A tyrosine gave this site its character: an exposed aromatic ring with a hydroxyl group, able to welcome both greasy and polar neighbours. It belonged to the regulatory protein RecX from Thiotrichaceae, or perhaps to one domain of it; RecX proteins are best known for modulating the recombinase RecA. The binder was a helical miniprotein of 70 residues. Every structure and every binding outcome described here was computed from models, and none has been tested at the bench.

Target, RecX: MSKLAFSKKDNYTRCMNSAIYSLAMREHSRLELFNKLKVKDFAEGVDLNKLLDELIENNYLNEERFAECFVRSRVNRGQGRLKITNELQRKGISQSLIQQAIDKNEIDWYEVATEQIEKKYGETTPVDYKEKTKRMRFLSSRGFDTYIIRDLVGA
Starting binder: SRRRRRPFDPNSPEDQRELRRLERRFQRYLGRAARRAGFSSFQSDNLPRPARHLLQTVSEDPEALFDLLD

The predicted pose of the binder on its target:
């Protein structure tokens, strides 16, 4: 009675189940899921865009939720607006959704950057221009806007 | 890439043992999904919606576990 080559599942259903498996653990962007699915051997010939549209239509996949969660998580790690924006862009999130996610989190970028400086250097002030430059590069590497860095460390 | 797998044979004791192993892995997966949703253990009403969907899928067709986990 061991008959079926693959027990009744078509490849569209296998891709759907795989996507939902990922979504059960966390939010995803549409592009992120597309890239996860396209490398599966059973994804050949599957209309992945139709599949992702169905996930969005049924609210299993929601890029607004993803972007909001992503922004909150990265701000909690002390990342600045430029780095967060670049990462979301690489995940296929539109600029309008990125701005919306940032706005909804009501982020004070000056306060976030201040916390990063205090965590790294304490309440000390730079003793010379070399240390000031090092602190500016630290904040730059974390992705803060130039005006934030100048206000905190410049002058 | 995925490891290739021959079709499931319900009359094979080896295939049935593998299915039970995957069922245990799935229970652990559901436990993780429940914890990420803020519960100490899972019940069907404690699962995030995508995890509840998978639980129903596996309940209706346990062989789906081979596609999901194996």
């Amino acid at each position: 009675m061991s008959k079926l080559a693959f027990s009744k599942k078509d490849n569209y259903t296998r891709c759907m189940n795989s996507a939902i498996y990922s979504l059960a653990m966390r939010e995803h962007s549409r592009l992120e899921l597309f890239n996860k699915l396209k490398v599966k051997d059973f994804a050949e010939g599957v209309d992945l865009n139709k599949l992702l549209d169905e996930l969005i239509e049924n609210n299993y996949l929601n890029e607004e939720r993803f972007a909001e969660c992503f922004v909150r998580s990265r701000v909690n790690r002390g990342q600045g607006r430029l780095k967060i924006t670049n990462e979301l862009q690489r995940k296929g999130i539109s600029q309008s959704l990125i701005q919306q996610a940032i706005d909804k989190n009501e982020i004070d970028w000056y306060e976030v950057a201040t916390e990063q400086i205090e965590k790294k250097y304490g309440e000390t002030t730079p003793v010379d221009y070399k240390e000031k430059t090092k602190r500016m590069r630290f904040l730059s590497s974390r992705g803060f806007d130039t005006y934030i860095i100048r206000d905190l460390v410049g002058a | 890439s995925r490891r290739r797998r021959r079709p499931f044979d319900p009359n094979s004791p080896e295939d049935q043992r593998e299915l039970r192993r995957l069922e245990r892995r799935f229970q652990r997966y559901l436990g993780r999904a429940a914890r990420r949703a803020g519960f100490s253990s899972f019940q069907s009403d404690n699962l995030p919606r995508p995890a509840r969907h998978l639980l129903q899928t596996v309940s209706e067709d346990p062989e789906a576990l081979f596609d999901l986990l194996d």

The tyrosine was the target's Tyr21. Around it on the target's helices lay Asn17, Ile20, Leu23, Ala24 and Met25, with Arg14 further along. Loops added Phe6, Lys9 and Tyr60. In the starting model, the binder's Tyr29, Leu54, Leu68 and Leu69 all touched Tyr21. The binder's Arg49 and His53 worked near Tyr60, while its Asp61 and Asp67 formed salt bridges with the target's Lys9 and Arg14.

Each mutant below was built from the incumbent, the best design so far, and took its place only if it was predicted to bind better.

The first mutant carried p.Leu68Phe, in the binder's third helix. The replacement probably impaired binding, and by a large margin. Leu68 had rested against the target's Asn17 and Tyr21, and Phe68 touched the same two residues. The binder's placement moved, however, and Tyr29 lost its contacts with Tyr21, including a hydrogen bond to that residue's backbone. Perhaps the bulkier ring fitted poorly in the space leucine had filled.

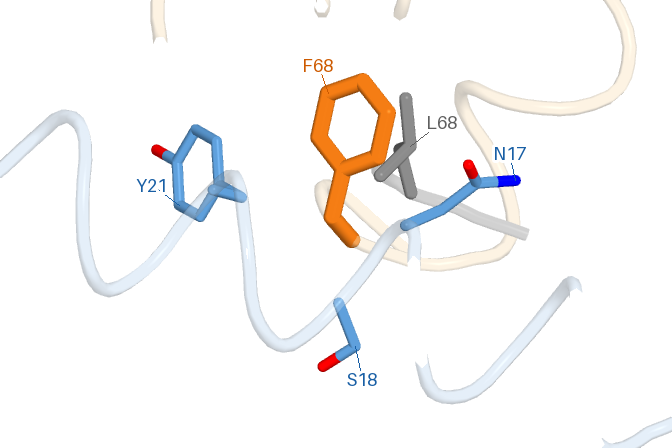
Close-up of p.Leu68Phe, with the old side chain in gray, the new one in orange and the target's Asn17, Ser18 and Tyr21 in blue. Dashes in these pictures mark polar contacts in a single prediction; a bond that most other predictions lack is treated as absent in the text.

The second mutant carried p.Arg49Tyr, in the binder's second helix. Checked in silico, it looked like a severe downgrade. Arg49 had made a side-chain hydrogen bond to the backbone of the target's Asn58 while lying against Tyr60. Tyr49 kept the contact with Tyr60 but not the hydrogen bond. That lost polar contact was the likeliest reason for the poor prediction, since the rest of the listed interface held.

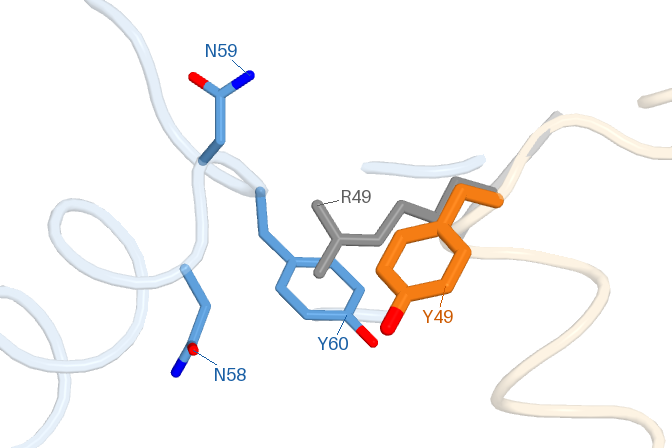
Close-up of p.Arg49Tyr beside the target's Asn58, Asn59 and Tyr60.

Another mutant carried p.Asp67Leu, in the third helix. With it installed, the binder was expected to prove equivalent to the incumbent. Asp67 had formed a salt bridge with the target's Arg14; Leu67 still touched Arg14, but without the charge pairing. The placement shifted, and the binder's Leu54 picked up a contact with Asn17. Such new nonpolar contact may have offset the lost salt bridge.

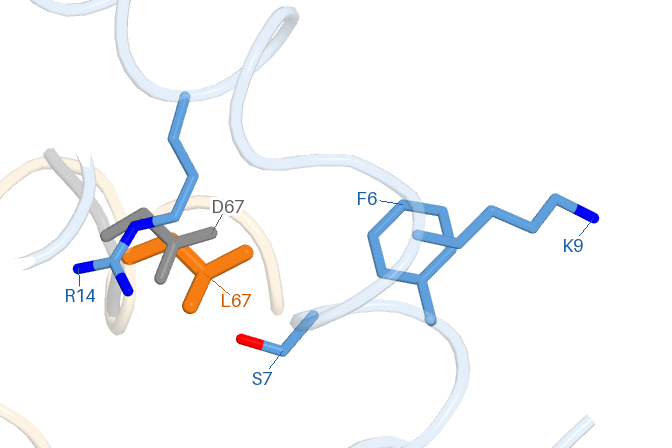
Close-up of p.Asp67Leu with the target's Phe6, Ser7, Lys9 and Arg14.

Two replacements then came together, p.Tyr29Arg/p.Asp61Glu, the first in helix 1 and the second in a loop. Engineered into the incumbent, the pair tightened predicted binding, and the double mutant became the new incumbent. Tyr29 had touched Tyr21 and Met25 and hydrogen-bonded to the backbone of Tyr21; Arg29 hydrogen-bonded with Tyr21 instead. Glu61 kept the salt bridge with the target's Lys9 that Asp61 had made, and also reached Phe6. Meanwhile the placement shifted, bringing the binder's Leu30 and Ala33 onto Met25 as Arg32 and Arg36 left it. Arginine's charge and hydrogen-bonding capacity may have suited the site, but the pair could not show which replacement mattered.

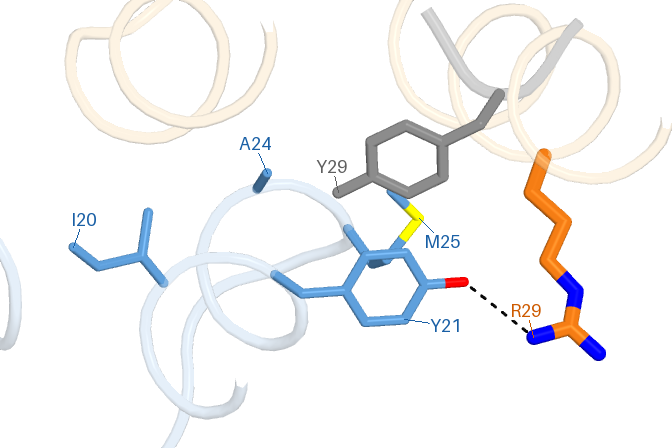
Close-up of p.Tyr29Arg with the target's Ile20, Tyr21, Ala24 and Met25.

The following mutant combined p.Glu18Arg/p.Phe66Met, in helices 1 and 3. Versus the incumbent, it was computed to bind worse. Glu18 had lain against the target's Met1 and Leu4, and Phe66 against Leu4. Neither Arg18 nor Met66 kept a steady contact. The double loss around Leu4 plausibly explained the result, though the two contributions could not be separated.

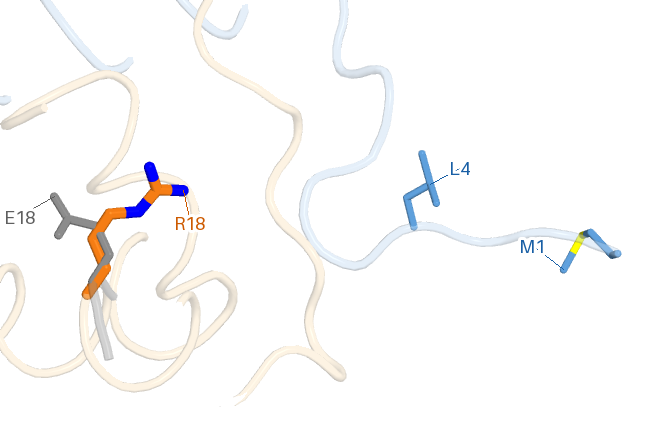
Close-up of p.Glu18Arg with the target's Met1 and Leu4.

Next came p.Ala51Met/p.Leu69Phe, in helix 2 and in the loop near the binder's end. Together they probably made no difference to binding. Ala51 had only grazed the target's Ala24, whereas Met51 made fuller contact with it. Phe69 stayed against Tyr21, just as Leu69 had. Elsewhere, Leu30 lost Met25 and Leu68 lost Ser18, so the gain at Ala24 may simply have been cancelled.

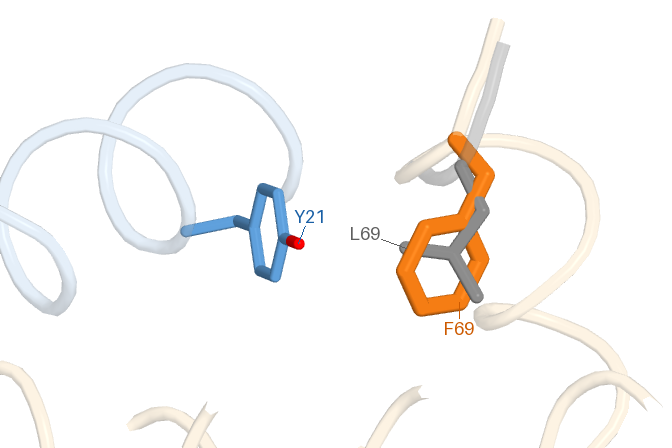
Close-up of p.Leu69Phe against the target's Tyr21.

Another mutant carried p.Arg3Ser, in the binder's N-terminal loop. Checked in silico, it looked like a wash. Neither Arg3 nor Ser3 held any steady contact with the target. Exchanging a long, charged side chain for a small, neutral one therefore cost nothing visible, presumably because this position lay outside the working interface.

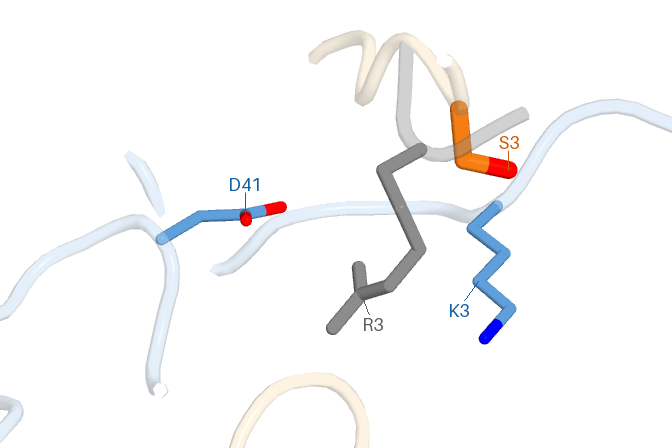
Close-up of p.Arg3Ser with the target's Lys3 and Asp41.

Position 51 came up again with p.Ala51Lys. With this replacement installed, the binder was expected to prove far inferior. The model could not place the mutant reliably, so its contacts could not be read. Ala51 had sat beside the target's Ala24 in a largely nonpolar patch. Methionine, also long, had been tolerated here alongside another replacement, which suggested that lysine's charge was more of a problem than its length.

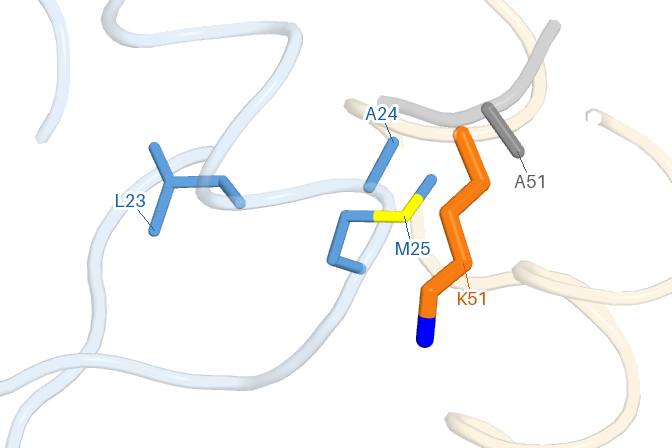
Close-up of p.Ala51Lys with the target's Leu23, Ala24 and Met25.

The next mutant carried p.Glu61Phe, in the loop before helix 3. Engineered into the incumbent, it loosened predicted binding. Glu61 had touched the target's Phe6 and formed a salt bridge with Lys9. Phe61 held no steady contact with either, and the placement shifted. An aromatic ring could not replace the charge pairing with Lys9, which probably contributed to the decline.

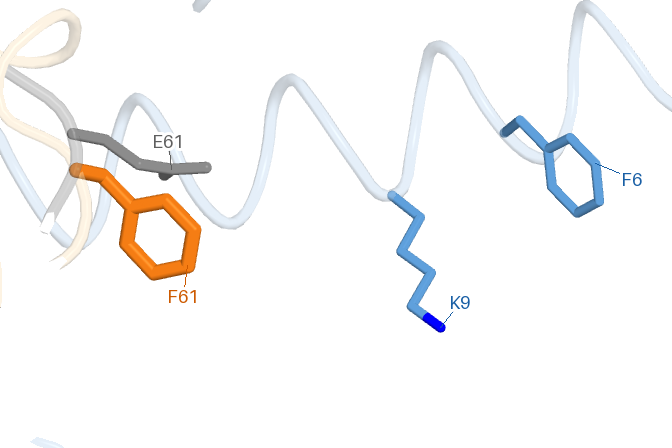
Close-up of p.Glu61Phe with the target's Phe6 and Lys9.

A proline entered helix 2 with p.His53Pro. Versus the incumbent, this mutant was predicted to bind far worse. His53 had lain against the target's Ile20 and Tyr60 and hydrogen-bonded with Tyr60. Pro53 touched Thr13 instead, in a quite different placement of the binder. Proline fits poorly within helices and has no side-chain hydrogen-bonding group, so it probably cost both local structure and the polar contact.

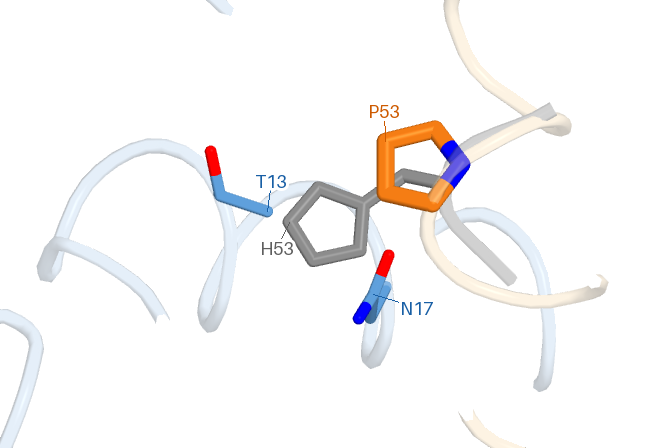
Close-up of p.His53Pro, with the old binder laid onto the new pose, beside the target's Thr13 and Asn17.

The replacement p.Thr57Val, also in helix 2, probably made no difference to binding. Thr57 had only brushed the target's Asn17, while Val57 rested against it more firmly. Threonine and valine are close in size, so the change was a small one, and the extra contact brought no predicted gain.

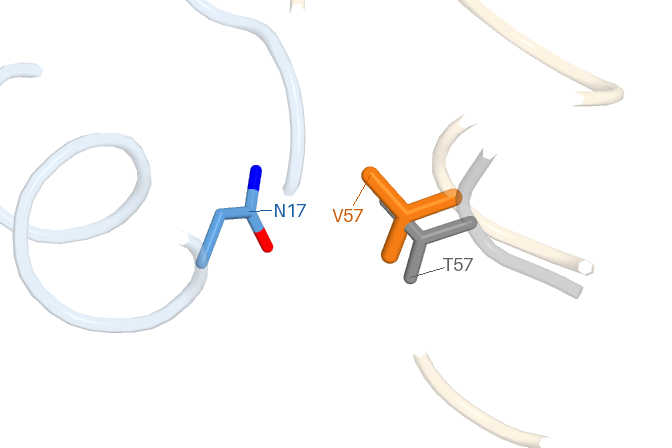
Close-up of p.Thr57Val beside the target's Asn17.

The next double mutant was p.Ala33Phe/p.Ala64Glu, in helices 1 and 3. Checked in silico, it looked like a large downgrade. Phe33 still touched the target's Met25, as Ala33 had. Ala64 had lain against Phe6; Glu64 turned to Lys9 and hydrogen-bonded with Asn17. Even so, the placement shifted and the binder's Leu30 lost Met25. Extra bulk at two formerly small positions may have disturbed the fit, but neither replacement could be blamed alone.

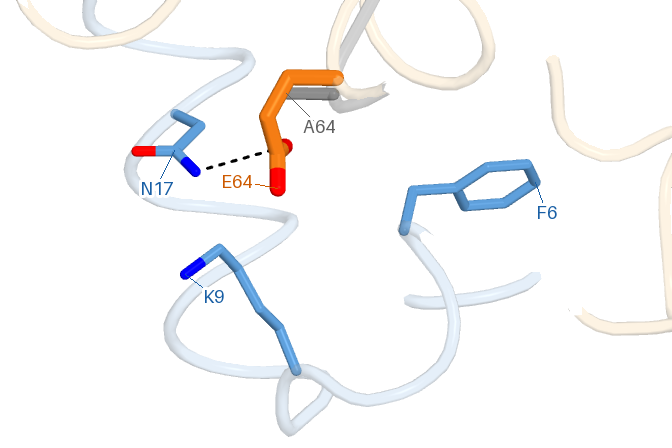
Close-up of p.Ala64Glu with the target's Phe6, Lys9 and Asn17.

A mutant with p.Glu63Pro, in helix 3, followed. With it installed, the binder was expected to prove inferior. Glu63 had rested against the target's Phe6, and Pro63 made no steady contact. The missing contact offered one explanation; proline's poor fit within helices offered another.

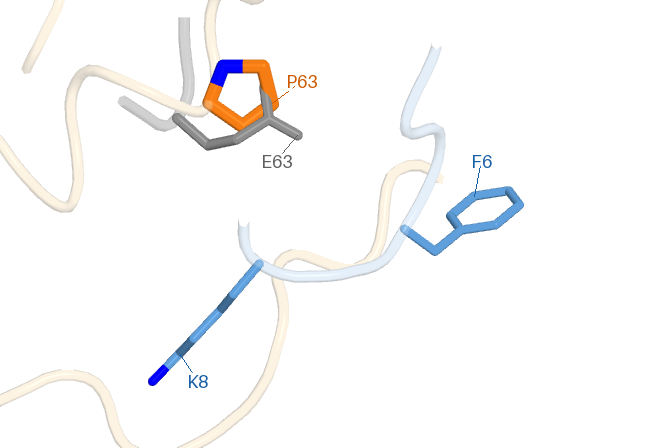
Close-up of p.Glu63Pro with the target's Phe6 and Lys8.

Position 29 was revisited with p.Arg29His. Engineered into the incumbent, the replacement loosened predicted binding. His29 still hydrogen-bonded with the target's Tyr21, as Arg29 had, so that contact alone did not explain the decline. Nearby, the binder's Leu30 lost Met25. Histidine is shorter than arginine and often uncharged, which may have made it the weaker partner here.

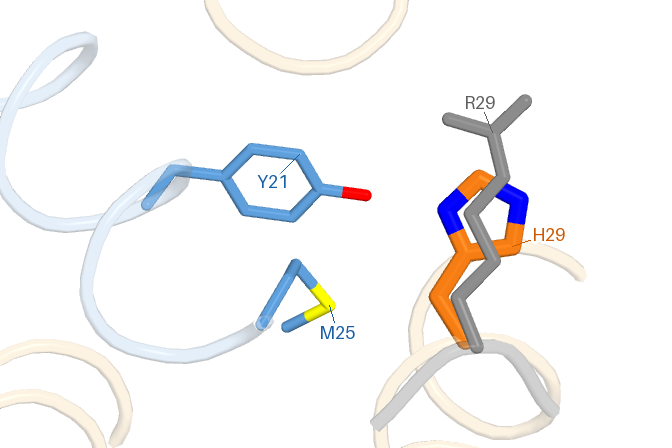
Close-up of p.Arg29His with the target's Tyr21 and Met25.

The mutant p.Leu54Ile changed only the shape of a nonpolar side chain in helix 2. Versus the incumbent, it was predicted to bind better, and it became the new incumbent. Leu54 had touched the target's Tyr21 and Ala24; Ile54 kept Tyr21 but exchanged Ala24 for Asn17. The number of neighbours did not grow, so the contacts explained little. Isoleucine's different branching may simply have fitted better against Tyr21.

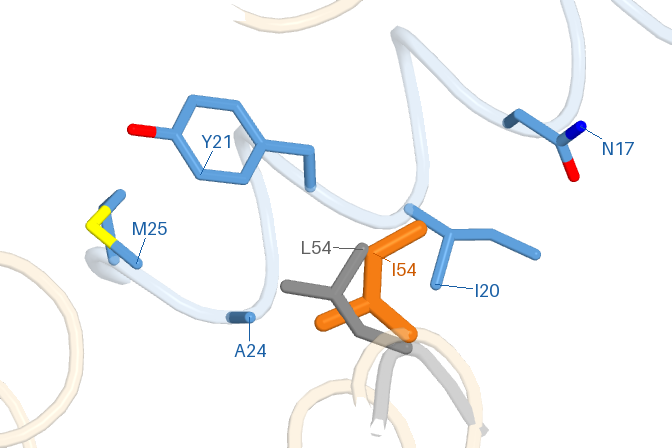
Close-up of p.Leu54Ile with the target's Asn17, Ile20, Tyr21, Ala24 and Met25.

The loop position near the binder's end changed again in p.Leu69Ser. This replacement probably impaired binding, and severely. Leu69 had lain against the target's Tyr21, but Ser69 scarcely met it, and the whole binder was placed differently. Serine is small and polar, so it probably could not supply the nonpolar contact that leucine had given and that phenylalanine had retained.

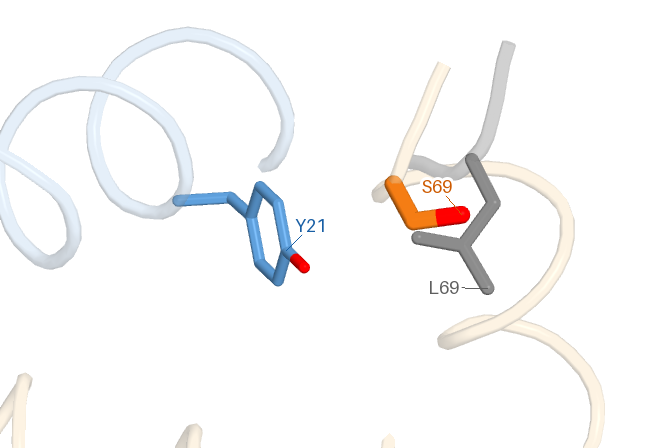
Close-up of p.Leu69Ser beside the target's Tyr21.

In the N-terminal loop, p.Arg5Lys exchanged one positive side chain for another. Checked in silico, it looked like a wash. Arg5 had made no steady contact, whereas Lys5 lay against the target's Lys3, Leu4 and Ala5, and the binder's Phe66 gained Ala5. These additions brought no predicted benefit, perhaps because the charge was unchanged and Lys3 carried the same charge.

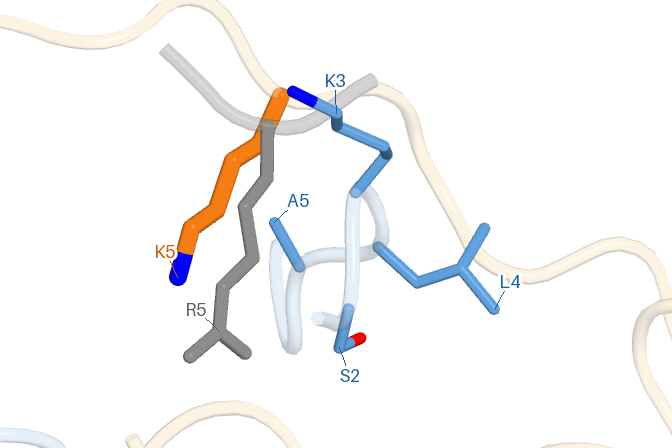
Close-up of p.Arg5Lys with the target's Ser2, Lys3, Leu4 and Ala5.

The same lysine returned in p.Arg5Lys/p.Thr57Val. With both replacements installed, the binder was expected to prove equivalent to the incumbent. This time Lys5 only skimmed the target's Phe6, while Val57 again rested against Asn17. Glu61 lost its salt bridge with Lys9, yet the prediction did not fall. The contacts did not settle why; the new contact at Asn17 may have compensated.

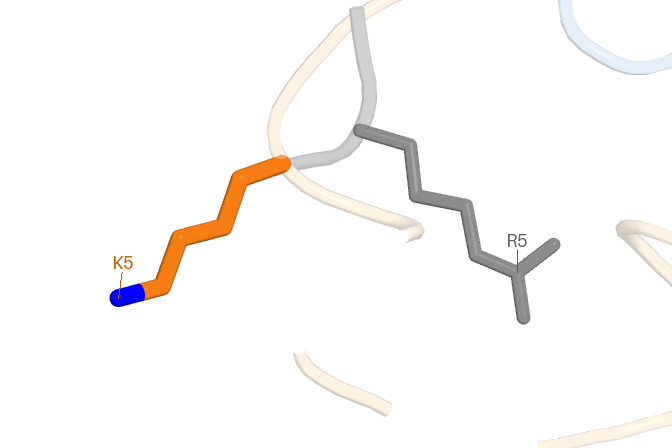
Close-up of p.Arg5Lys, with no target residue close enough to be drawn.

Another double mutant carried p.Ala33Ser/p.Glu61Leu, in helix 1 and the loop before helix 3. Engineered into the incumbent, the pair greatly loosened predicted binding. Ser33 kept Ala33's contact with the target's Met25 and added hydrogen bonds to the backbone of Ala24 and Met25. Leu61, however, barely met Lys9 and could not form Glu61's salt bridge, and the placement shifted. The lost charge pairing was a plausible cause, but the pair left the blame undivided.

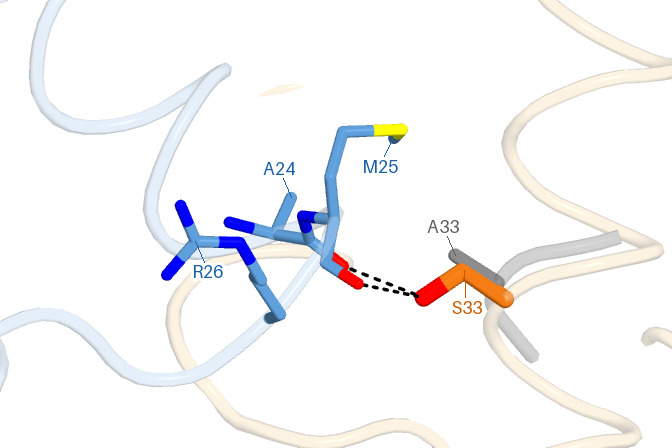
Close-up of p.Ala33Ser with the target's Ala24, Met25 and Arg26.

The best design overall was therefore the incumbent created by p.Leu54Ile, which also carried p.Tyr29Arg/p.Asp61Glu. It was predicted to bind far better than the starting binder, through an interface modelled with confidence.

Final binder: SRRRRRPFDPNSPEDQRELRRLERRFQRRLGRAARRAGFSSFQSDNLPRPARHILQTVSEEPEALFDLLD

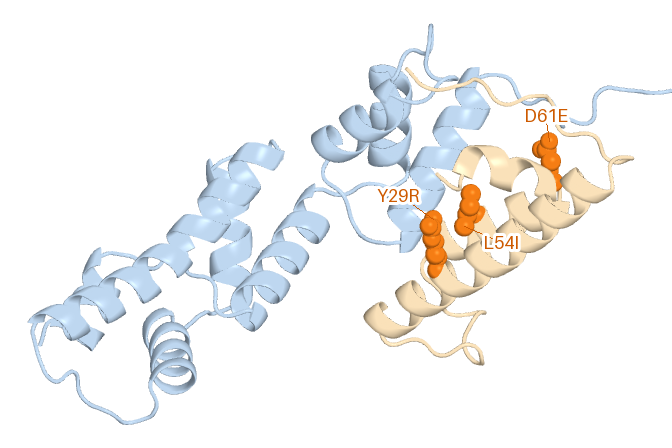
The whole final complex, with the target in pale blue, the binder in pale orange and the side chains that differ from the start shown as orange spheres.

What did this target want from a binder? Around the target's Tyr21, the predictions favored well-fitted nonpolar side chains. Isoleucine was preferred to leucine at position 54, and leucine to phenylalanine at 68. Position 69 needed nonpolar bulk: leucine served, phenylalanine was tolerated alongside another replacement, and serine fared badly.

Near the target's Asn58 and Tyr60, the predictions favored keeping Arg49, for its hydrogen bond to the backbone, and His53, which combined contact with hydrogen bonding. Next to these, Pro50 lay against Leu23, Ala24 and Tyr60 in the final model, though it was never varied. Position 51 called for an uncharged side chain, with lysine a poor choice.

Facing the target's Lys9, an acidic residue at 61 looked sensible. Phenylalanine did worse there, as did leucine in a pair, although one mutant held level without the salt bridge. Asp67 paired with Arg14, but leucine had matched it in the starting background, so that charge seemed optional. At position 29, arginine was preferred to histidine; its advantage over tyrosine was seen only in a pair, and it was not among the final model's steady contacts.

Ala33 was best left alone, since both mutants that changed it fell sharply, though each carried a second replacement. The predictions also warned against proline at positions 53 and 63. Positions 3, 5 and 57 tolerated the replacements tried, which made them poor places to look for large gains. More broadly, added contacts did not reliably bring better predictions: fit and a stable placement mattered too.